# Designing a minibinder for an Agromyces methyltransferase domain protein

The target was a methyltransferase domain-containing protein from Agromyces, possibly just one domain of it. Its site spanned strands, a neighbouring helix and loops, mixing hydrophobic side chains with several arginines. Nothing was measured experimentally: all structures and binding effects are computational predictions.

Target sequence: MLRARADLLGSGAYAPISTALVDAVRSIPDATQANPAGRPGSGLRVADLGCGTGHYSSELARALPELEFLLADRSPDAVRASLRGLPAATGVVLDIWRPLPIRTGRVDVILNVFAPRNLEEFARVLVPGGNLLTVVPTERHLMELRRDGLMLDIPGGKSSRLIEQLAEAGFALSSNAPVEYALDSDATTRLLLAEMGPSAHHAAALAQDAAGGRAKSDAIESVTVSIELLHFTLAAHT

Starting 67-residue binder: KKELFEKFIESLKKMDFYPEYLKEIEKALKKFADDDDDDDEFIEIDSEYIKGKLDLSDNRPILYPKR

Predicted structure:
């Protein structure tokens, strides 16, 4: 499962999302600096909370080699896989819903890509003016798979609700970058996309159809990738 | 083995982990390093601040904090 996810992401299936993330981080002051003001001997500190295979952090590290990474996921296998792609990083198995083991005001950037959120802890560990980059699927994301009953529906208004919740936690929206494109997919790719999605139940159904030959067409079918990349900044502590 | 542990501790210091976590990890690593016949891929820790496994496989240990 993790290997299949890594292979799909490595093939460039979500490359436009990675590009949007790189562009957003590059816009942060000192993103290219080895020694930002106030912290000698360290680049900007990025915590990838819910890192999965570490794909996005690996892409960031390649584009912005001065960044320092913490890779965190509740799955030990995910953290291990991510460290293979970014061996200079620090890997931690943790539950984002529990208190983080990081001191207050020490992280420059949080990545939260298709992962759970703990807004109180995110606000606590970020430096004043620190950055949260989060990716939220729109209701159109992979809609072809949901139409066929292979994935659960995504409710509308997710970004608006998140913006309101984050405002209550002291975050201001700095930018919203929608990313939407068509991805040509064979049956294997559609299976992998469903396995990466929010429902393992529908992943099992998709695998069963492939085994039964009912959806075994080798035909390439288009699926819709649709997300919003939200960039928040934390208000300065008083 | 010992060099890997030292690199791991330094990476946690660099990321500003709580000193209490660092002390517990250092204690566990010293105990493990003194026991040369251990082939396990992880160290189980159950202390005030850490409950879980310190994974020793691959190139870097992986921390399982209680908090």
């Amino acid at each position: 499962m993790l290997r299949a996810r890594a292979d799909l992401l490595g093939s460039g299936a979500y490359a436009p999302i990675s590009t949007a993330l790189v562009d957003a981080v590059r816009s942060i002051p000192d993103a290219t600096q080895a020694n930002p003001a106030g912290r000698p001997g360290s680049g900007l500190r990025v915590a990838d909370l819910g890192c999965g295979t570490g794909h996005y952090s690996s892409e960031l590290a390649r584009a912005l080699p001065e960044l320092e990474f913490l890779l965190a996921d509740r799955s030990p296998d995910a953290v291990r896989a991510s460290l293979r792609g970014l061996p200079a990083a620090t890997g931690v198995v943790l539950d984002i819903w529990r208190p983080l083991p990081i001191r207050t005001g020490r992280v420059d950037v949080i990545l939260n890509v298709f992962a759970p959120r703990n807004l109180e802890e995110f606000a606590r560990v970020l430096v004043p003016g620190g950055n949260l980059l989060t990716v939220v699927p729109t209701e159109r994301h992979l809609m072809e798979l949901r139409r066929d009953g292979l994935m659960l529906d995504i409710p509308g208004g997710k970004s608006s609700r998140l913006i309101e919740q984050l405002a209550e936690a002291g975050f201001a929206l700095s930018s919203n970058a929608p990313v939407e494109y068509a991805l040509d997919s064979d049956a294997t790719t559609r299976l992998l996309l469903a396995e990466m999605g929010p429902s393992a139940h529908h992943a099992a159904a998709l695998a069963q159809d492939a085994a039964g030959g009912r959806a075994k067409s080798d035909a390439i079918e288009s699926v819709t990738v649709s997300i919003e990349l939200l960039h928040f900044t934390l208000a300065a502590h008083t | 083995k010992k060099e890997l542990f030292e690199k791991f501790i330094e990476s946690l210091k660099k990321m500003d982990f709580y000193p209490e976590y660092l002390k517990e990890i250092e204690k566990a690593l010293k105990k493990f390093a003194d026991d040369d016949d251990d082939d396990d891929e992880f160290i189980e820790i159950d202390s005030e601040y850490i409950k879980g496994k310190l994974d020793l496989s691959d190139n870097r240990p992986i921390l399982y904090p209680k908090r």

Binder residues 11 to 21 lay across the target's Arg45, Leu70 and Pro101 to Arg103, while binder residues 55 to 66 met the target's Arg80 helix and Val93 strand. Each trial was compared with the working design, the best so far. Substituted residues always belong to the binder, and their partners to the target.

## Trial 1: Tyr18 to Val, Asp55 to Pro, Leu63 to Ala

Tyr18 lay against the target's Pro101, Ile102 and Arg103 and hydrogen-bonded to Arg124. Asp55 formed a salt bridge with Arg80, and Leu63 paired backbones with Val93. I'd call this set a predicted loser for binding. No reliable placement emerged, and no one substitution could be blamed.

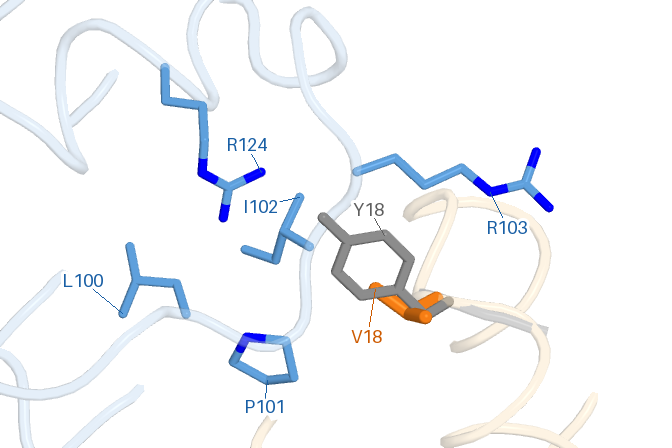
Tyr18 to Val near Pro101, Arg103 and Arg124, with the old side chain gray, the new one orange and target residues blue. The close-ups each come from a single predicted structure, whose polar contacts are dashed; the description keeps to bonds found in a majority of the models.

## Trial 2: Lys14 to Trp, Tyr18 to Leu

Lys14 formed a salt bridge with the target's Glu68, and Tyr18 reached Arg124. Bearing these substitutions, the binder was predicted to bind less strongly. Its position became uncertain, perhaps because neither new side chain could make those polar contacts.

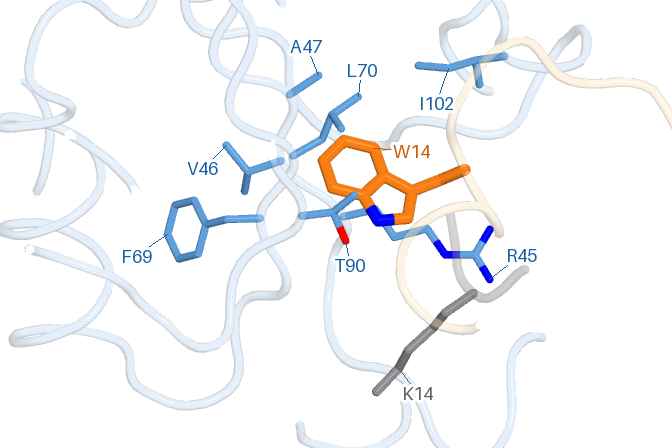
Lys14 to Trp, overlaid on the earlier pose, near Arg45, Phe69 and Leu70.

## Trial 3: Phe17 to Leu, Lys66 to Arg

Phe17 rested among the target's Leu70, Val92, Pro101 and Ile102, and Lys66 bonded to Arg98 through its backbone. Following the substitutions, the complex showed impaired binding in the model. The binder found no clear seat; leucine may have filled that hydrophobic patch less well.

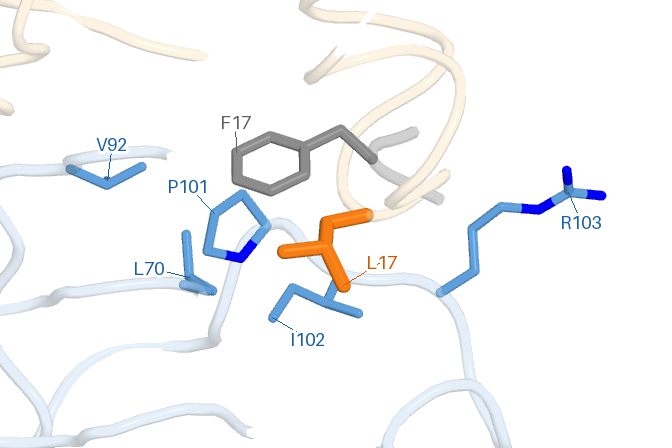
Phe17 to Leu, overlaid on the earlier pose, near Leu70, Val92 and Ile102.

## Trial 4: Met15 to Ile, Asp58 to Glu, Arg67 to Pro

Met15 contacted the target's Arg45, Phe69 and Leu70, Asp58 paired with Arg80, and Arg67 grazed Pro99 and Pro101. I'd expect this combination to be a loser for binding. The model gave no dependable interface to explain why.

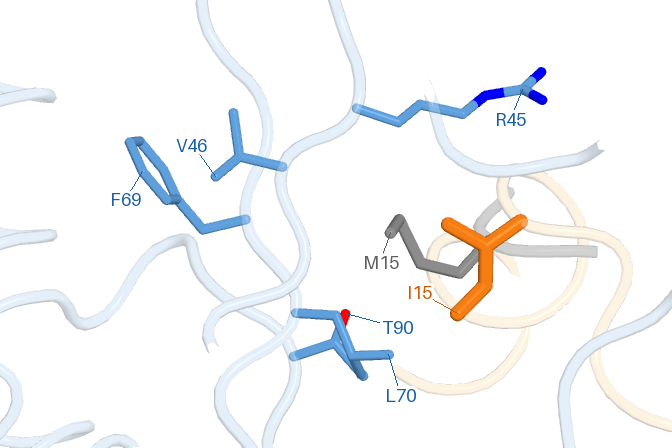
Met15 to Ile near Arg45, Phe69 and Leu70.

## Trial 5: Lys14 to Tyr, Asp16 to Phe, Asp55 to Leu

All three original residues formed salt bridges: Lys14 with the target's Glu68, Asp16 with Arg45 and Arg106, and Asp55 with Arg80. Bearing these replacements, the binder had weaker predicted binding. Its docking was unresolved, possibly from losing so much charge pairing at once, or from added bulk at position 16.

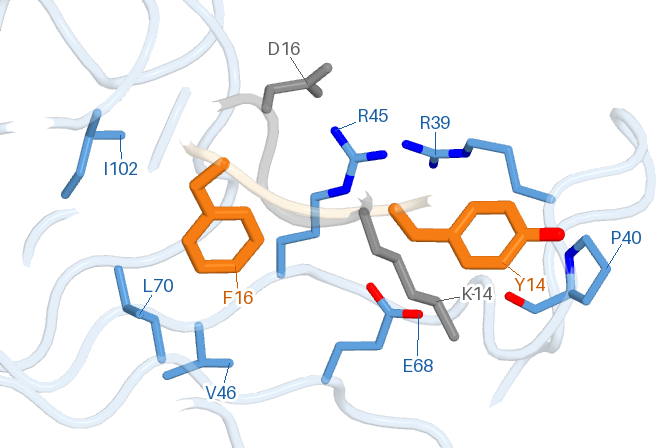
Asp16 to Phe and Lys14 to Tyr near Arg45, Glu68 and Leu70.

## Trial 6: Ser11 to Tyr, Tyr18 to Gly, Ile62 to Glu

Ser11 hydrogen-bonded to the target's Thr90, Tyr18 covered Pro101 to Arg103, and Ile62 nestled against Val79, Arg80, Leu83, Val92 and Val93. Following these changes, modelled binding was impaired. No trustworthy arrangement appeared. Removing a ring and putting charge on a largely hydrophobic surface were both plausible costs.

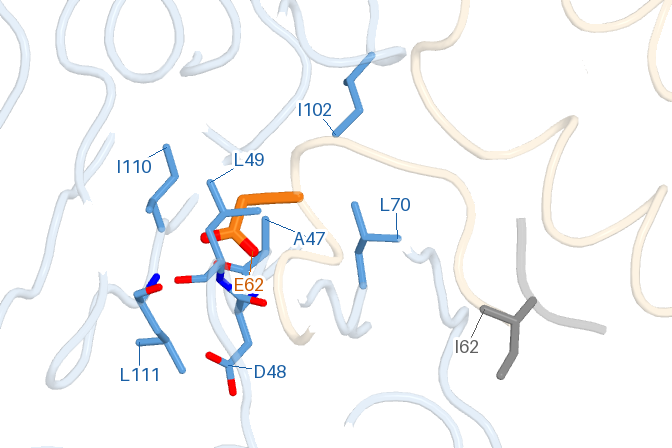
Ile62 to Glu, overlaid on the earlier pose, with Ala47, Leu49, Leu70 and Ile102.

## Trial 7: Leu12 to Ile, Tyr18 to Ile

Leu12 only brushed the target's Thr90, whereas Tyr18 engaged Pro101 to Arg103 and Arg124. I'd call the pair a computed loser for binding. The binder could not be placed with assurance. Tyr18 had more contact to lose, but its effect was not isolated.

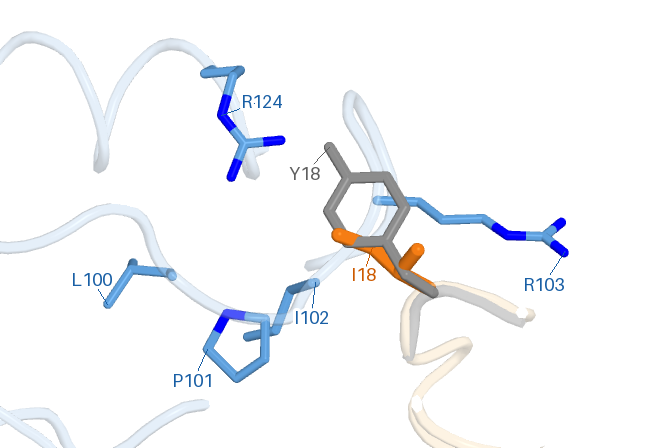
Tyr18 to Ile near Pro101, Ile102, Arg103 and Arg124.

## Trial 8: Phe8 to Leu, Tyr21 to Phe, Tyr64 to Phe

Phe8 skimmed the target's Gly91, Tyr21 leaned on Pro101, and Tyr64 on Pro76 and Val93. Bearing these substitutions, the binder was expected to bind less strongly. Its orientation was uncertain, and the contacts did not explain why such mild changes mattered.

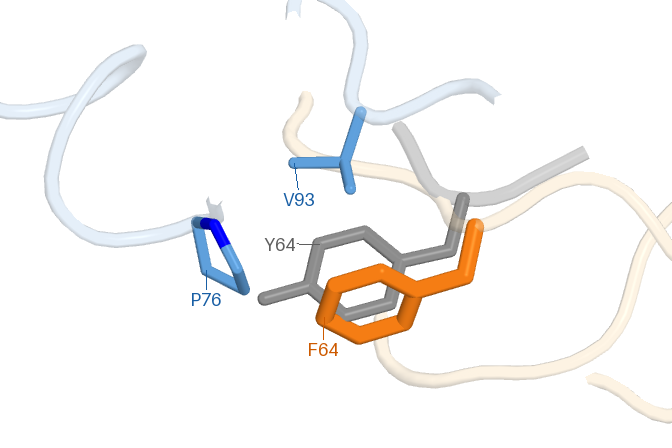
Tyr64 to Phe beside Pro76 and Val93.

## Trial 9: Met15 to Trp, Asp16 to Gly

Met15 lay against the target's Arg45, Phe69 and Leu70. Asp16 formed salt bridges with Arg45 and Arg106 and paired backbones with Arg103. Following the substitutions, the complex showed improved predicted binding, and this became the working design.

Trp15 kept methionine's partners and added Val46, Glu68 and Val107. Gly16 gave up the salt bridges but kept the backbone pairing and gained further hydrogen bonding to Arg103. Elsewhere, the binder's Ser57 and Asp58 lost their bonds to Arg80. Broader packing and a more adaptable loop probably outweighed these losses, though the two substitutions were not tested separately.

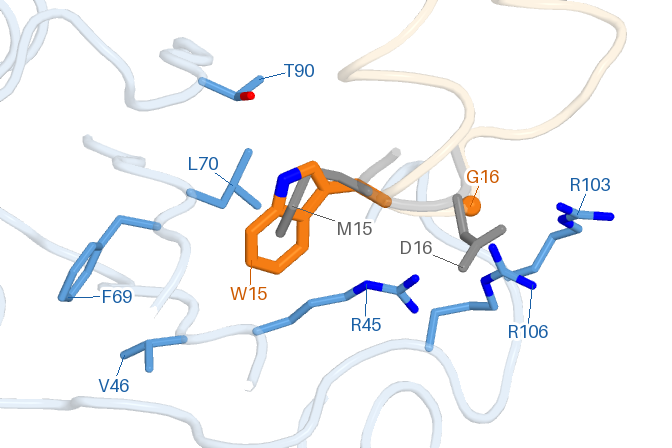
Met15 to Trp and Asp16 to Gly near Arg45, Val46, Leu70, Arg103 and Arg106.

## Trial 10: Tyr18 to Gln, Ile62 to Leu

Tyr18 still spanned the target's Pro101 to Arg103 and Arg124, while Ile62 touched Val79, Arg80 and Leu83. I'd call the pair roughly neutral for predicted binding, and it was not kept. Gln18 held only Pro101, while Leu62 kept Val79 and shifted toward Gly91 and Val93. Tyrosine therefore seemed dispensable in this background, unless Leu62 compensated.

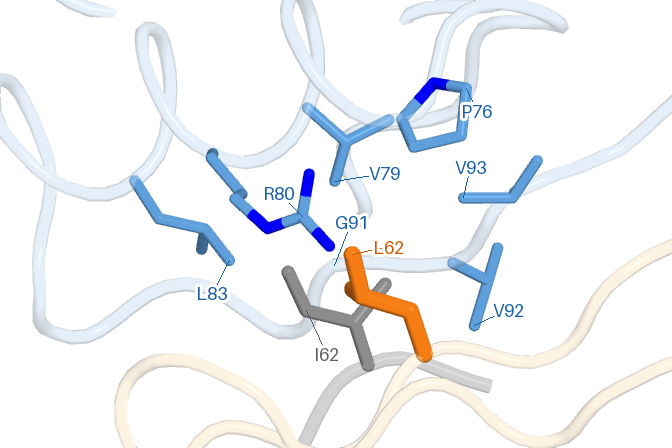
Ile62 to Leu among Val79, Leu83, Gly91 and Val93.

## Trial 11: Gly16 to Phe, Arg60 to Lys

Gly16 bonded through its backbone to the target's Arg103. Arg60 touched Leu83 and sat near the like-charged Arg84. Bearing these substitutions, the binder was predicted to bind far less strongly. No convincing complex formed. Lysine preserved the positive charge, so I suspected that phenylalanine crowded the loop, as it may have in trial 5.

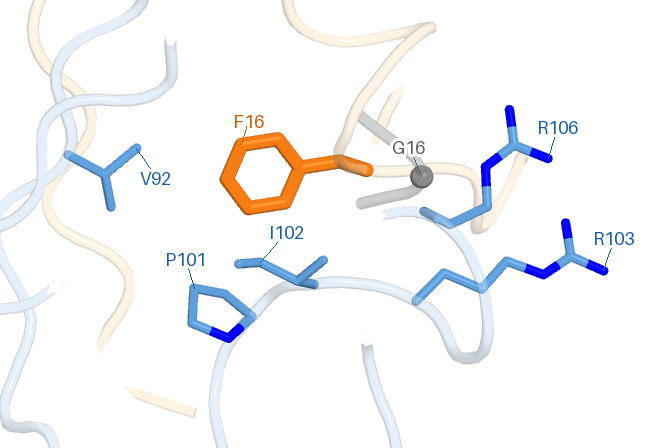
Gly16 to Phe near Ile102, Arg103 and Arg106.

## Trial 12: Leu12 to Phe, Phe17 to Ala, Tyr64 to Phe

Leu12 grazed the target's Thr90, and Phe17 covered the patch around Val92 and Ile102. Tyr64 touched Pro76 and Val93 and now hydrogen-bonded to Arg80. Following these changes, computed binding was impaired. The interface was ill defined. As in trial 3, shrinking Phe17 may have left a hydrophobic gap.

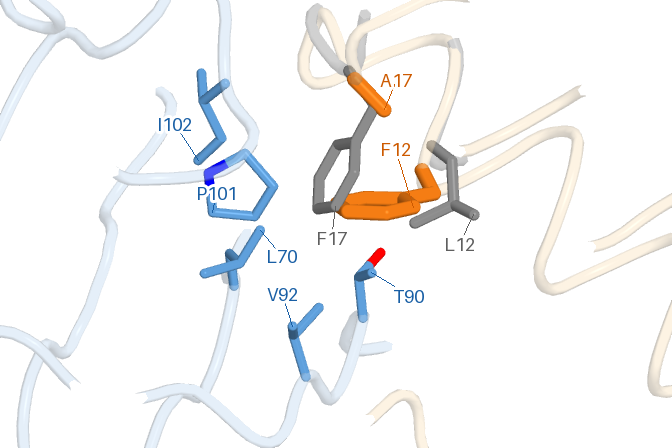
Phe17 to Ala and Leu12 to Phe near Leu70, Thr90, Val92 and Ile102.

## Trial 13: Trp15 to Tyr, Tyr18 to Phe

Trp15 spread over the target's Arg45, Val46, Glu68 to Leu70 and Val107, and Tyr18 bonded to Arg124. I'd expect this pair to be about neutral for binding, so the working design stood.

Tyr15 lost Val107 but hydrogen-bonded to the backbone of Val46 and Glu68 to Leu70, perhaps offsetting the smaller ring. Phe18 kept the packing on Pro101 to Arg103 without the Arg124 bond, suggesting that bond was not essential.

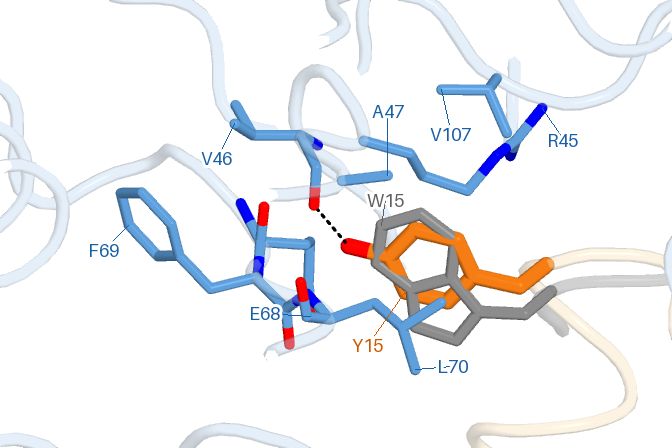
Trp15 to Tyr among Arg45, Val46, Glu68, Leu70 and Val107.

## Trial 14: Trp15 to Phe, Gly16 to Asp, Tyr18 to Leu

Trp15 reached as far as the target's Val107, Gly16 bonded to Arg103, and Tyr18 to Arg124. Bearing these substitutions, the binder bound less strongly in the model.

Asp16 restored the salt bridges with Arg45 and Arg106, and Leu18 kept its packing but lost Arg124. Phe15 lost Val107 without gaining tyrosine's hydrogen bonds. The recovered salt bridges apparently could not make up for what the set gave away.

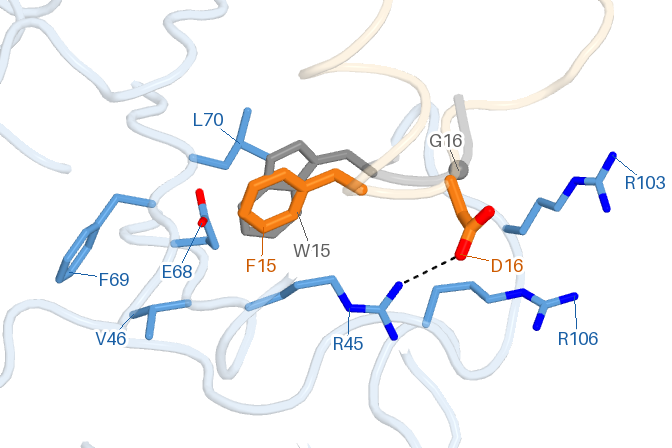
Trp15 to Phe and Gly16 to Asp near Arg45, Leu70, Arg103 and Arg106.

## Trial 15: Lys13 to Asp, Asp55 to Trp

Lys13 had only glancing contact with the target's Arg103 and Arg106, and Asp55 paired with Arg80. Following the substitutions, predicted binding was essentially unchanged, and neither was kept. Asp13 formed a salt bridge with Arg103, while Trp55 traded its salt bridge for packing on Pro76. Gains and losses may have cancelled.

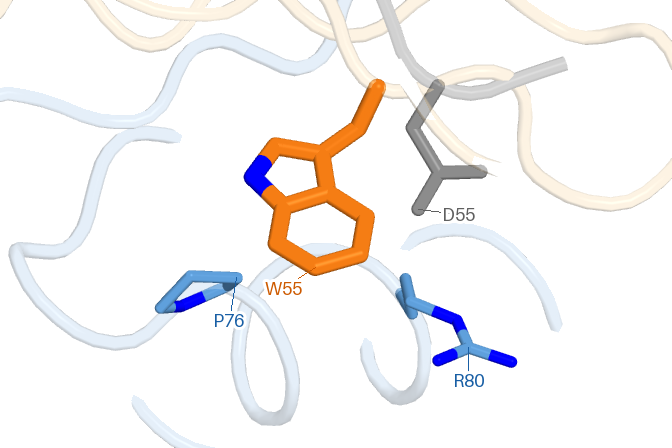
Asp55 to Trp beside Pro76 and Arg80.

## Trial 16: Arg60 to Asn, Pro65 to Leu, Arg67 to Tyr

Arg60 touched the target's Leu83 near the positive Arg84, Pro65 rested on Val92, and Arg67 had no lasting partner. I'd call this set a predicted winner for binding by a large margin, and it became the working design.

Asn60 lay against Pro87 and hydrogen-bonded to its backbone, probably also relieving repulsion from Arg84. Leu65 contacted Pro101 and paired backbones with Val93, plausibly because leucine has the amide hydrogen that proline lacks. Tyr67 settled against Asp95 and Arg98, and the binder's Trp15 gained Ala47. Any of the three substitutions could have contributed.

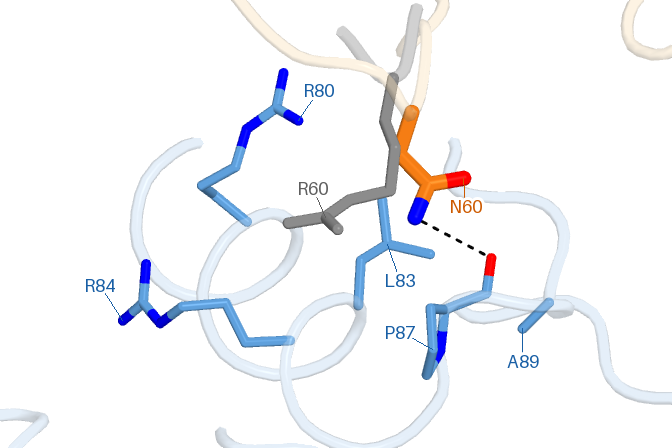
Arg60 to Asn near Leu83, Arg84 and Pro87.

## Trial 17: Tyr21 to Ser, Asp58 to Glu, Tyr64 to Ile

Tyr21 leaned on the target's Pro101, Asp58 scarcely reached Arg80, and Tyr64 touched Pro76 and Val93. Bearing these substitutions, the binder was predicted to bind more strongly, and all three were kept.

The longer Glu58 lay along Arg80 and formed a salt bridge with Arg84. Ile64 kept only Val93, and Ser21 made no persistent contact. Elsewhere, the binder's Phe17 lost Leu70 and Tyr18 lost its backbone pairing with Pro101. The new salt bridge was a plausible gain, but Glu58 had also appeared in trial 4, so any benefit likely depended on its companions, perhaps the loss of nearby Arg60.

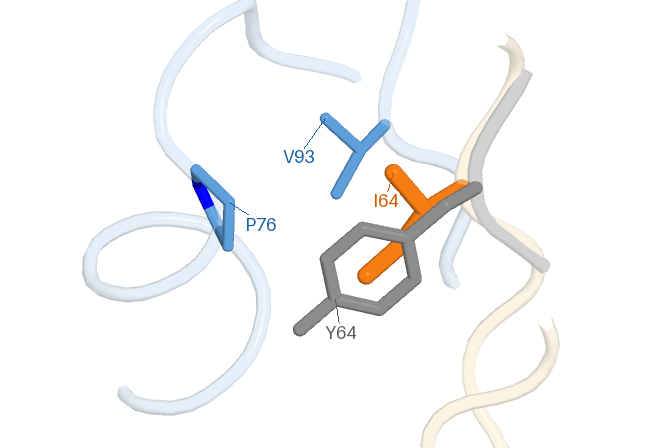
Tyr64 to Ile beside Pro76 and Val93.

## The final design

The trial 17 design was the best overall, combining the substitutions from trials 9, 16 and 17. Its predicted binding was far better than the starting design's, with a confidently modelled interface.

Final sequence: KKELFEKFIESLKKWGFYPESLKEIEKALKKFADDDDDDDEFIEIDSEYIKGKLDLSENNPILILKY

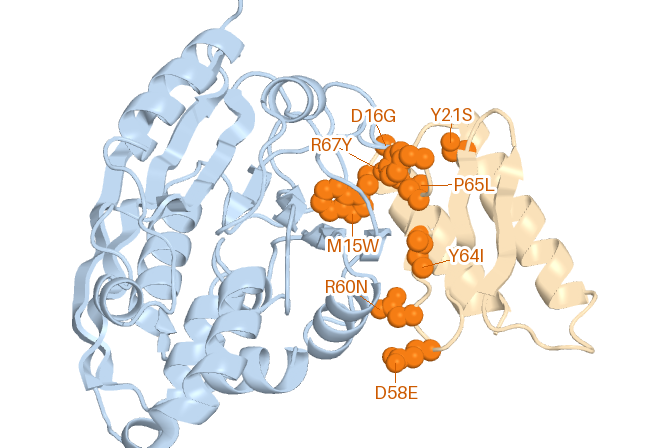
The final complex, with the target pale blue, the binder pale orange and side chains that differ from the start as orange spheres.

## What the target wants from a binder

The predictions favored a large aromatic at binder position 15, tryptophan or the hydrogen-bonding tyrosine, against the target's Val46 and Leu70. They favored glycine at 16, bonded to Arg103, and phenylalanine at 17, over Val92, Pro101 and Ile102. Position 18 kept tyrosine but tolerated phenylalanine or glutamine in combination. The binder's Ser11 and Lys14 retained their bonds to the target's Thr90 and Glu68.

Facing the target's Arg80 and Arg84, the favored design had acids at 55 and 58, although 55 also tolerated tryptophan, and a neutral polar residue at 60. Hydrophobic residues occupied 62 to 65, with the backbones of 63 and 65 pairing with the target's Val93 strand, and tyrosine at 67 covered Asp95 and Arg98.

The predictions argued against phenylalanine at 16, smaller side chains at 17, glutamate at 62, positive charge at 60 and proline at 65. Because every trial changed several residues, these preferences are inferences from combinations.